Client: The target is the bacterial UPF0102 protein SAMN04515665_12145.

Target sequence: MPPTTELGARGERIAVAYLTDAGLRVLDRNWRCREGELDLVARDGDALVFCEVKTRRGTGYGHPVEAVTPAKRRRIRVLAQRWLAAHDDHAPVVRFDVVGVLVRPERPAVVTHLRGAFS

Starting nanobody, numbered sequentially along the chain: QVQLQESGGGLVQPGGSLRLSCAASGFTFSDEIMYWVRQAPEKGLEWVSTILFSGRLKYYKDSVKGRFTVSRDNAKNTLYLQMNSLKPEDAAQYYCAKPPPFPRGSGLEGLSRGQGTQVTVSS

The two are predicted to dock like this:
């Protein structure tokens, strides 16, 4: 089983369910352009949110959400601008979130949502 | 450390123009999406404009579209708002704003703002 492909897809499904239950409206998933891929794009009130999903397997009760590297931040900013140029949605506020998903054997996943994880 | 200093407000007659400036320091200005927001007496914060990193993508509240122009000069770390055809409804304290360094409330209330500059429109 390729753990990153299947695990990543499972983590994204869990993240979407979590964010939807929290009141965000998911607009796009796995959006691709020449420069790369955005995991999730969502609306949270007056904010347009670009959300990176980080998924791990484990047995604990927390997901230490690693900081997004400066290089990854730059790439996500480029991708966000591409998404905004390609869609008619206006964006009063733009925010960058991270969702950490810990997938546990025989237990519910643990979700950690960092609102505004970087700018 | 992070500083946002708005200027250029004042008193103007209806139909007049003002140019607001915001001097920024203490952060990498070109890495930040920047905002103009405003607040009239006894009202909540109101979004006016958003400008992305390079200044190429710009967004405006419908009521100011065609009258206001946001711009940025990343070499001078300065954000601008050119306001033309001003109306009494535009009178407010105007703030430049940026995303906060750590999570807080969503939307406009979570943005880091300067002290603001007052725009008054009356004959």
């Amino acid at each position: 089983m390729p753990p990153t492909t299947e695990l990543g897809a499972r983590g994204e499904r869990i993240a979407v369910a979590y964010l939807t239950d929290a009141g965000l409206r998911v607009l796009d998933r796995n959006w691709r352009c020449r420069e790369g891929e955005l995991d999730l794009v969502a609306r949270d009130g007056d904010a347009l949110v670009f959300c990176e999903v980080k998924t791990r397997r484990g047995t604990g009760y927390g997901h230490p959400v690693e900081a997004v590297t400066p290089a990854k931040r730059r790439r996500i900013r480029v991708l966000a601008q591409r998404w905004l140029a390609a869609h008619d949605d206006h964006a009063p506020v733009v925010r960058f979130d991270v969702v950490g998903v810990l997938v546990r054997p025989e237990r519910p996943a643990v979700v950690t949502h960092l609102r505004g994880a970087f700018s | 450390q992070v500083q946002l200093q708005e200027s250029g407000g004042g008193l103007v007659q209806p139909g007049g123009s003002l140019r607001l400036s915001c001097a920024a320091s203490g952060f990498t200005f070109s890495d930040e999406i920047m905002y103009w927001v405003r607040q009239a007496p006894e009202k909540g914060l109101e979004w006016v404009s958003t400008i992305l990193f390079s200044g190429r993508l710009k967004y405006y509240k419908d009521s100011v579209k065609g009258r206001f122009t946001v711009s940025r000069d990343n070499a001078k770390n300065t954000l601008y708002l050119q306001m033309n055809s001003l109306k009494p409804e535009d009178a407010a304290q105007y703030y430049c704003a940026k995303p906060p360094p750590f999570p807080r409330g969503s939307g406009l209330e979570g943005l880091s703002r300067g002290q603001g500059t007052q725009v008054t429109v009356s004959s």

Consultant: The structures here are models, so every effect on binding is predicted rather than measured.

Client: The first variant is p.Phe102Tyr, in the binder's CDR3, where Phe102 has no stable contact with the target. What happens?

Consultant: It scores level with the starting design, which remains the reference for comparison. Tyr102 finds no lasting partner either, and binder Leu57 loses its contact with target Ala85. The added hydroxyl appears to offer little here.

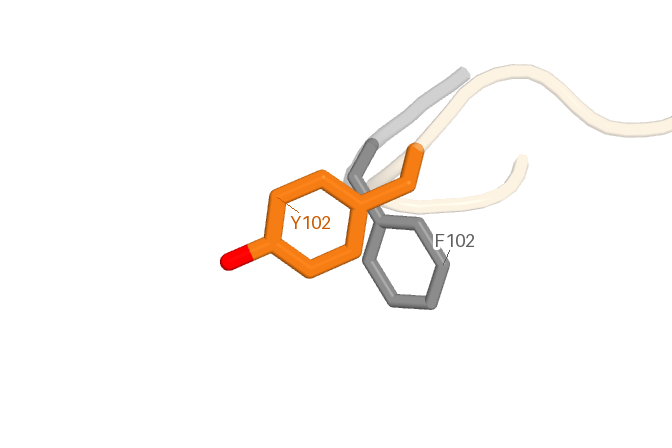
The p.Phe102Tyr swap, old side chain gray and new orange, with no target residue (otherwise blue) near enough to draw. These views use one predicted model apiece and draw its polar contacts as dashes; the text counts only contacts that most of the models share.

Client: In CDR2, Thr50 hydrogen-bonds to the backbone of target Pro92. How does p.Thr50Val fare?

Consultant: Computed binding goes down sharply, and the nanobody has no reliable placement on the target. Valine is nearly threonine's shape but has a methyl in place of the hydroxyl, so the lost hydrogen bond is the likely cause.

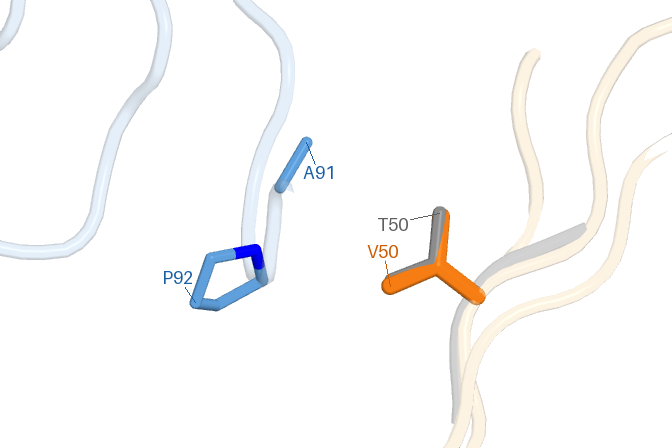
The p.Thr50Val swap, overlaid on the reference pose, with target Ala91 and Pro92.

Client: What about p.Glu32Arg? That CDR1 glutamate hydrogen-bonds to target Ser119.

Consultant: It ranks far lower, with no trustworthy pose from which to read contacts. The swap reverses the charge and lengthens the side chain near target Arg77, so repulsion or crowding may be responsible.

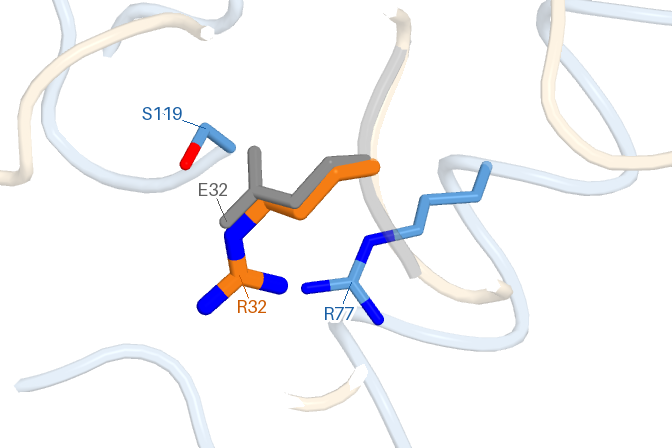
The p.Glu32Arg swap beside target Arg77 and Ser119.

Client: Next is p.Asp31Glu + p.Ile33Leu + p.Leu52Trp. In CDR1, Asp31 forms a salt bridge with target Arg77, and Ile33 rests against target Val94 and Phe96. In CDR2, Leu52 meets target Gln81 and Leu84.

Consultant: The variant scores far below the reference, and its docking is uncertain. Tryptophan may be too bulky against the target's helix, or leucine's different branching may fit the strand poorly. The three effects cannot be separated.

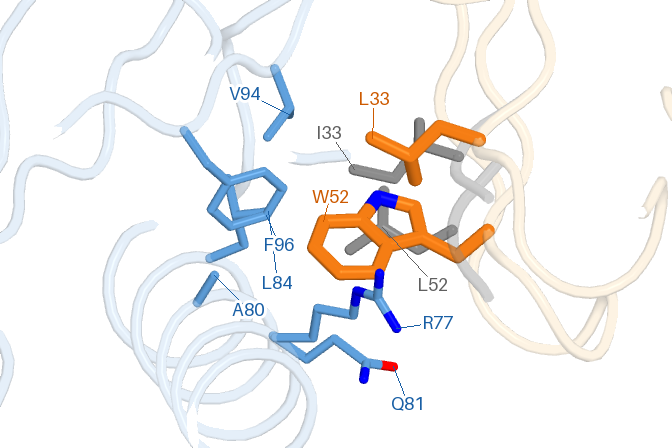
The p.Leu52Trp and p.Ile33Leu swaps among target Gln81, Leu84, Val94 and Phe96.

Client: And p.Tyr35Met + p.Phe53Pro? Binder Tyr35 touches target Pro92 and Val93 and hydrogen-bonds to the backbone of Val94. Binder Phe53 lies against target Arg77, Gln81 and Phe96.

Consultant: The predicted effect is strongly negative, and no dependable complex emerges. Two aromatic rings and a hydroxyl disappear together, while proline could also distort CDR2. Either swap might be enough.

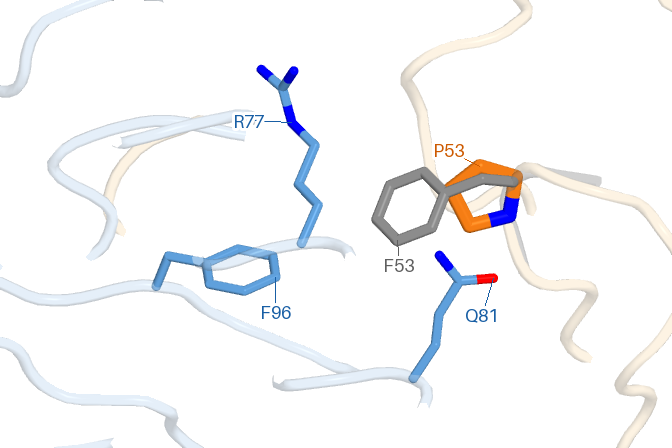
The p.Phe53Pro swap, placed on the reference pose, with target Arg77, Gln81 and Phe96.

Client: Ser54 in CDR2 only grazes target Gln81. What does p.Ser54Asn do?

Consultant: It outperforms the starting design in silico and becomes the reference. Asn54 still just brushes target Gln81. Its longer, polar side chain may suit this edge of the interface, but the contacts do not explain the gain.

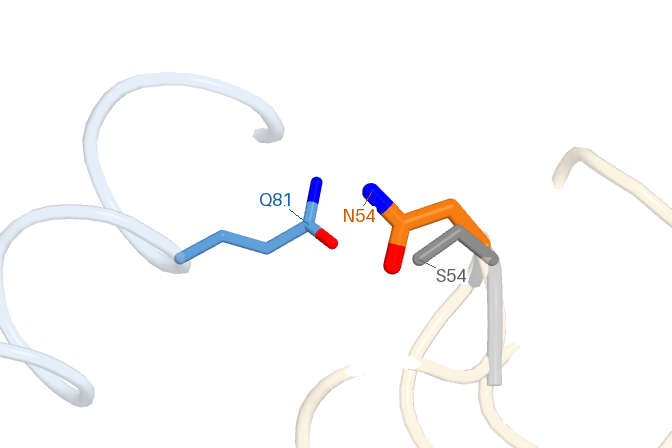
The p.Ser54Asn swap next to target Gln81.

Client: With Asn54 carried forward, consider p.Asp31Gly + p.Tyr35Arg. The aspartate pairs with target Arg77, and the tyrosine engages target Pro92, Val93 and the Val94 backbone.

Consultant: This ranks far below the reference, without a settled binding mode. Glycine cannot make the salt bridge, and arginine puts a flexible, charged chain on a largely nonpolar patch. Both are plausible costs, though neither is isolated.

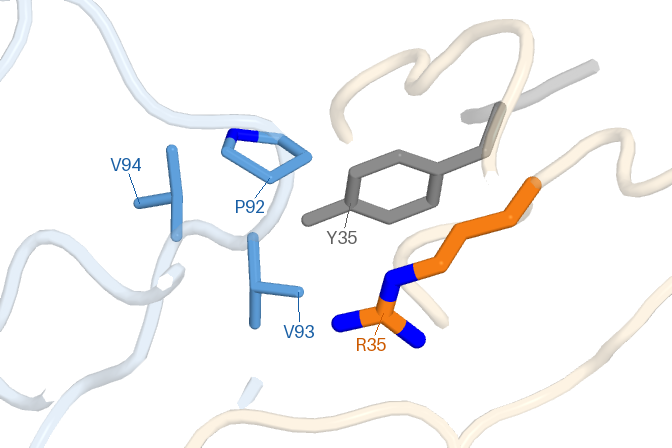
The p.Tyr35Arg swap with target Pro92, Val93 and Val94.

Client: How about p.Glu32Asp + p.Leu52Trp + p.Asn54Asp? On the target, the glutamate bonds to Ser119, the leucine contacts Gln81 and Leu84, and the asparagine skims Gln81.

Consultant: Computed binding goes down steeply, and the new contacts cannot be assigned. Both variants containing binder Trp52 have now lost heavily, which makes its bulk a suspect, but each has other swaps too.

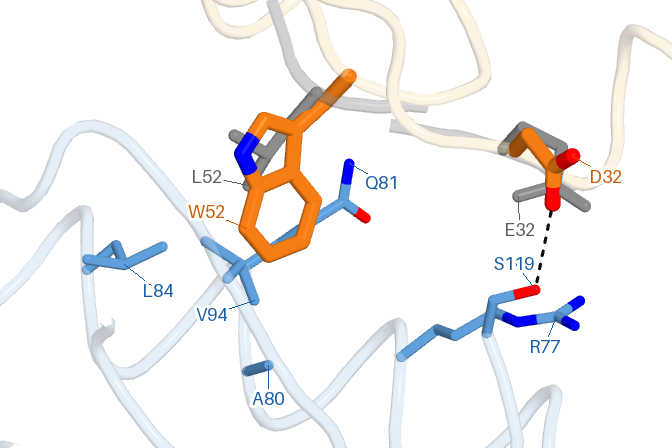
The p.Leu52Trp and p.Glu32Asp swaps with target Arg77, Gln81, Leu84 and Ser119.

Client: Then p.Thr50Leu + p.Asn54Lys, at the hydrogen bond to target Pro92 and the light contact with target Gln81?

Consultant: It underperforms in silico by a wide margin, with no convincing placement. Like valine, leucine lacks the hydroxyl, which fits the idea that binder position 50 needs it. The lysine may add a cost of its own.

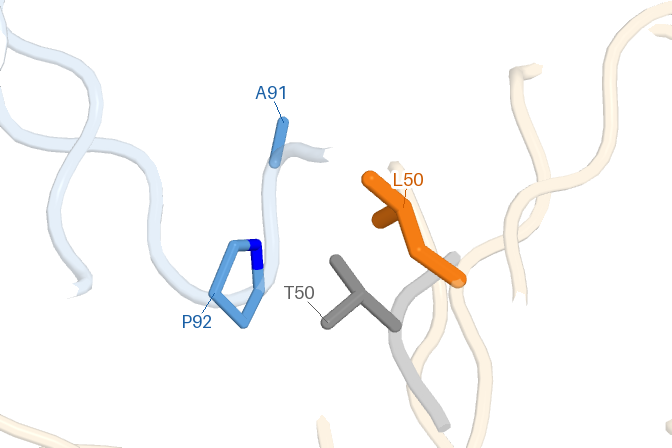
The p.Thr50Leu swap near target Ala91 and Pro92.

Client: What does p.Leu52Tyr do alone, where the leucine sits against target Gln81 and Leu84?

Consultant: It scores far below the reference and leaves the pose unresolved. This time the loss belongs to binder position 52. The space beside the helix probably suits a compact aliphatic group better than a long, rigid ring with a polar tip.

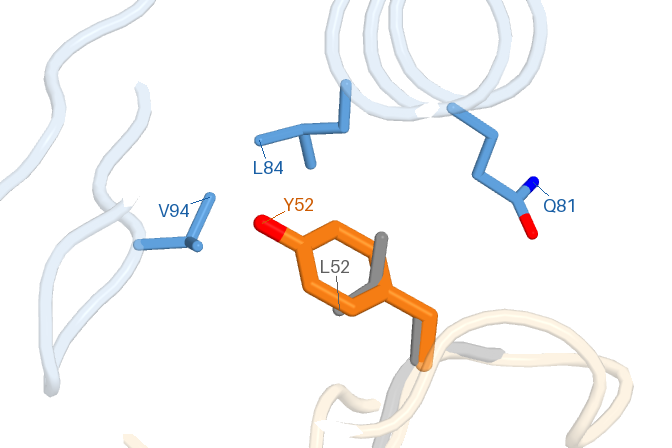
The p.Leu52Tyr swap, superimposed on the reference pose, with target Gln81, Leu84 and Val94.

Client: Take p.Asn54Leu + p.Pro103Asp + p.Ser106Asp. Binder Asn54 grazes target Gln81. In CDR3, Pro103 leans on target Arg115, while Ser106 lightly touches target Asp44, Ala47 and Arg95.

Consultant: The predicted effect is large and negative, and the model gives no clear arrangement. Nearby target arginines might seem to welcome aspartates, but binder Asp106 could be repelled by target Asp44, and removing proline may loosen the loop. The leucine's share is unknown.

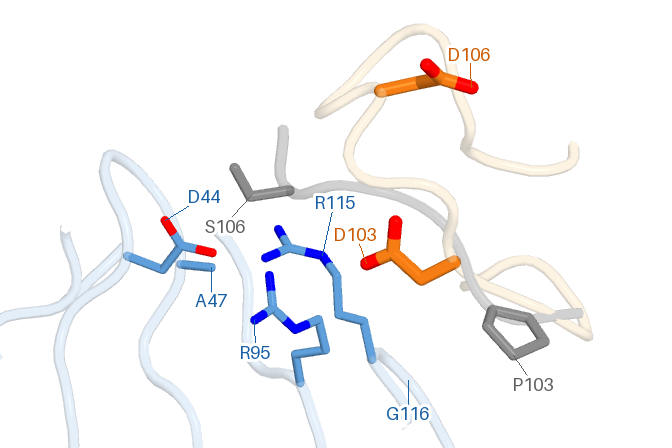
The p.Pro103Asp and p.Ser106Asp swaps with target Asp44, Ala47, Arg95 and Arg115.

Client: What of p.Asn54Asp + p.Phe102Tyr? The asparagine has its faint contact with target Gln81, and the phenylalanine has no regular partner.

Consultant: The pair ranks higher, so both swaps enter the reference. Binder Asp54 still only skims target Gln81, and Tyr102 remains unpartnered, so the contacts offer no explanation. The tyrosine alone is neutral in the starting design, which points toward the aspartate, although the two could act together.

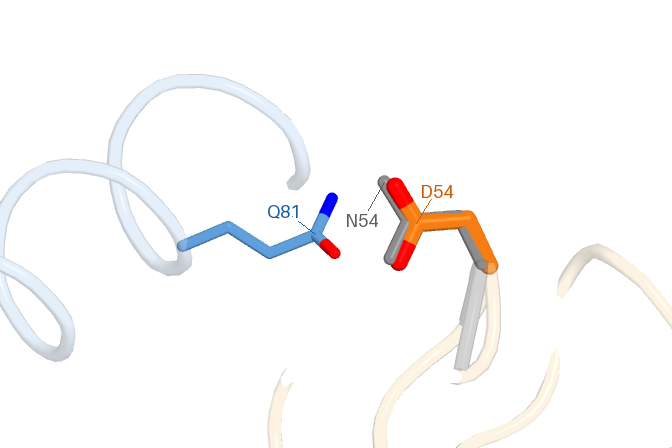
The p.Asn54Asp swap beside target Gln81.

Client: Now p.Tyr35Phe + p.Leu52Phe + p.Gly107Ala. On the target, the tyrosine touches Val93 and bonds to the Val94 backbone, the leucine meets Gln81 and Leu84, and the CDR3 glycine just reaches Val93.

Consultant: Computed binding goes far down, with no credible pose. These swaps look mild, yet one removes a hydrogen-bonding hydroxyl, another again puts a ring at binder position 52, and the third restricts the loop's backbone. Any could contribute.

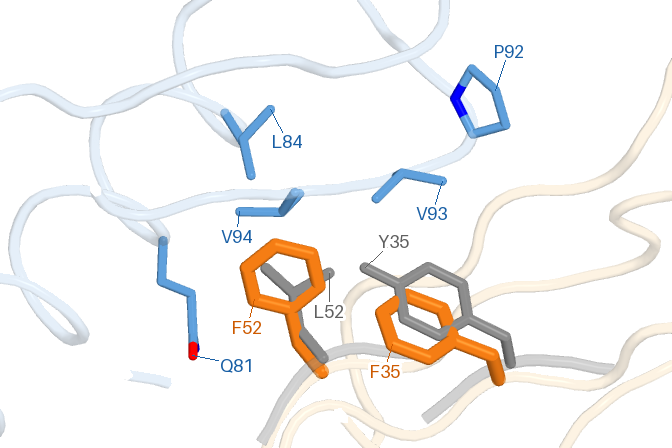
The p.Tyr35Phe and p.Leu52Phe swaps with target Gln81, Leu84, Val93 and Val94.

Client: And p.Leu52Ser + p.Tyr59Glu? In CDR2, Leu52 covers target Gln81 and Leu84, and Tyr59 rests on target His90.

Consultant: It ranks much lower, and its position on the target is in doubt. Serine probably leaves the leucine's space unfilled, while glutamate gives up an aromatic face against the histidine. Shrinking position 52 may be no better than enlarging it, though this pair cannot prove that.

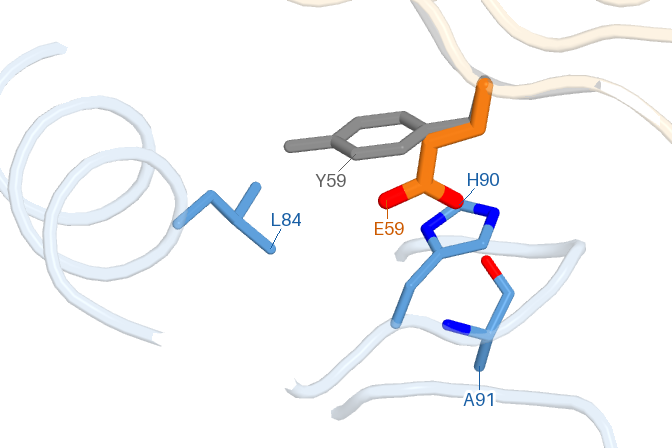
The p.Tyr59Glu swap, mapped onto the reference pose, with target Leu84, His90 and Ala91.

Client: How does p.Asp31Glu + p.Glu32Thr + p.Pro100Gln do? Binder Asp31 has the salt bridge to target Arg77, Glu32 bonds to target Ser119, and Pro100 in CDR3 has no persistent contact.

Consultant: It scores far above the reference, and all three swaps are kept. Glu31 preserves the salt bridge, while Thr32 only brushes target Ser119. The new contacts arise in CDR3: Tyr102 makes backbone-to-backbone hydrogen bonds with target Arg115 and Gly116 and settles against Ala117, although binder Pro103 loses its contact with Gly116. Replacing the rigid Pro100 may let the two loops align, but no swap can be credited alone.

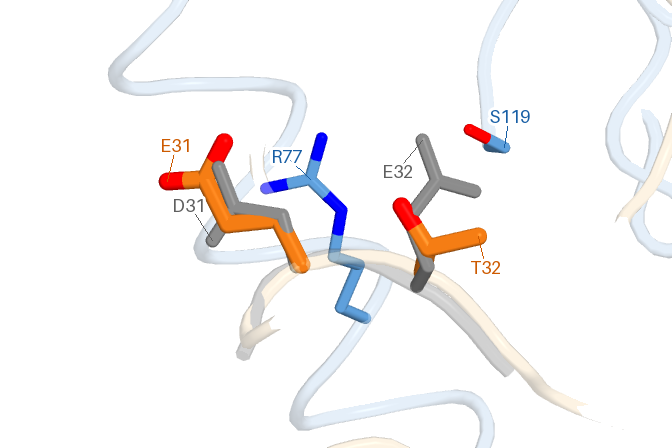
The p.Asp31Glu and p.Glu32Thr swaps with target Arg77 and Ser119.

Client: What about p.Thr32Asp + p.Tyr102Gly? The threonine grazes target Ser119, and the tyrosine has those contacts with target Arg115, Gly116 and Ala117.

Consultant: It underperforms the reference in silico. Asp32 hydrogen-bonds to target Ser119, and framework Trp47 gains a bond to the target's Pro92 backbone. However, Gly102 keeps only the bond to target Gly116, binder Pro103 leaves target Arg115, and binder Ser106 loses its bond to the target's Asp44 backbone. Glycine probably makes CDR3 too flexible and removes useful packing, outweighing the gains.

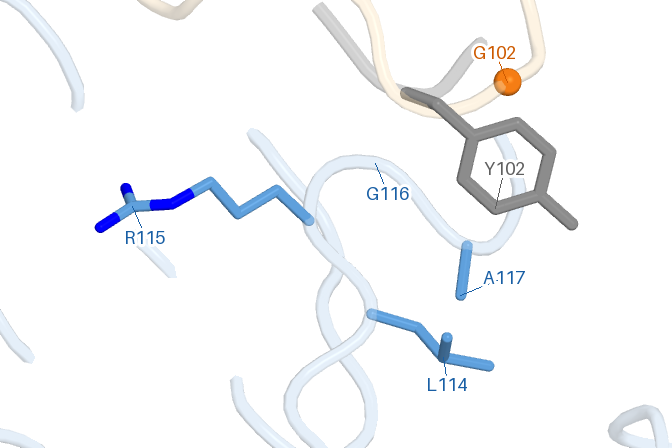
The p.Tyr102Gly swap with target Leu114, Arg115, Gly116 and Ala117.

Client: Which design is best overall?

Consultant: The one carrying p.Asp31Glu + p.Glu32Thr + p.Ser54Asp + p.Pro100Gln + p.Phe102Tyr. It ranks far higher than the start, and its interface is predicted with confidence.

Final sequence: QVQLQESGGGLVQPGGSLRLSCAASGFTFSETIMYWVRQAPEKGLEWVSTILFDGRLKYYKDSVKGRFTVSRDNAKNTLYLQMNSLKPEDAAQYYCAKPQPYPRGSGLEGLSRGQGTQVTVSS

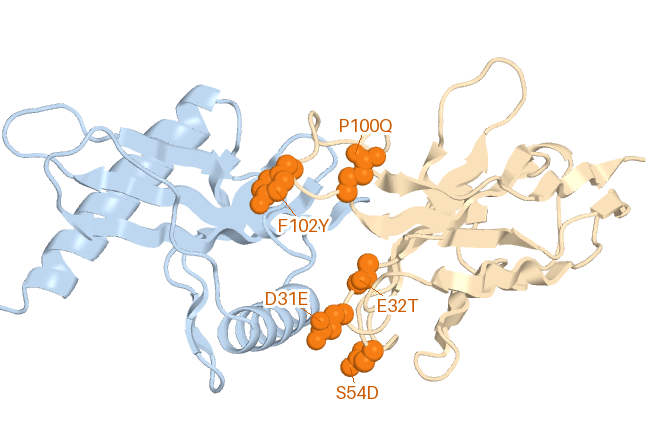
The whole final complex, target pale blue and binder pale orange, with side chains that differ from the start as orange spheres.

Client: So what does this target want from a binder?

Consultant: The predictions favor a closely fitted nonpolar core with hydroxyls that reach the target's backbone. Binder Thr50 bonds to target Pro92 and binder Tyr35 to target Val94, while the binder's Trp47 and Ile33 lie against those same residues. Along the target's helix, they favor leucine at binder position 52 against Gln81 and Leu84, phenylalanine at 53 against Arg77, Gln81 and nearby Phe96, and an acid at 31 to pair with Arg77. Binder Leu57 and Tyr59 extend the packing to target Gln81 and His90.

The room for improvement seems to lie around that core. The best model has aspartate at binder position 54, threonine at 32 and glutamine at 100, with Tyr102 and Pro103 following the target's loop from Arg115 to Ala117. A hydrogen bond from position 32 to target Ser119 appears dispensable.

Single swaps argue most clearly against losing the hydroxyl at binder position 50, a large ring at 52 and arginine at 32. Combined swaps suggest, less firmly, keeping Tyr35, Phe53 and Pro103 and avoiding glycine at 102.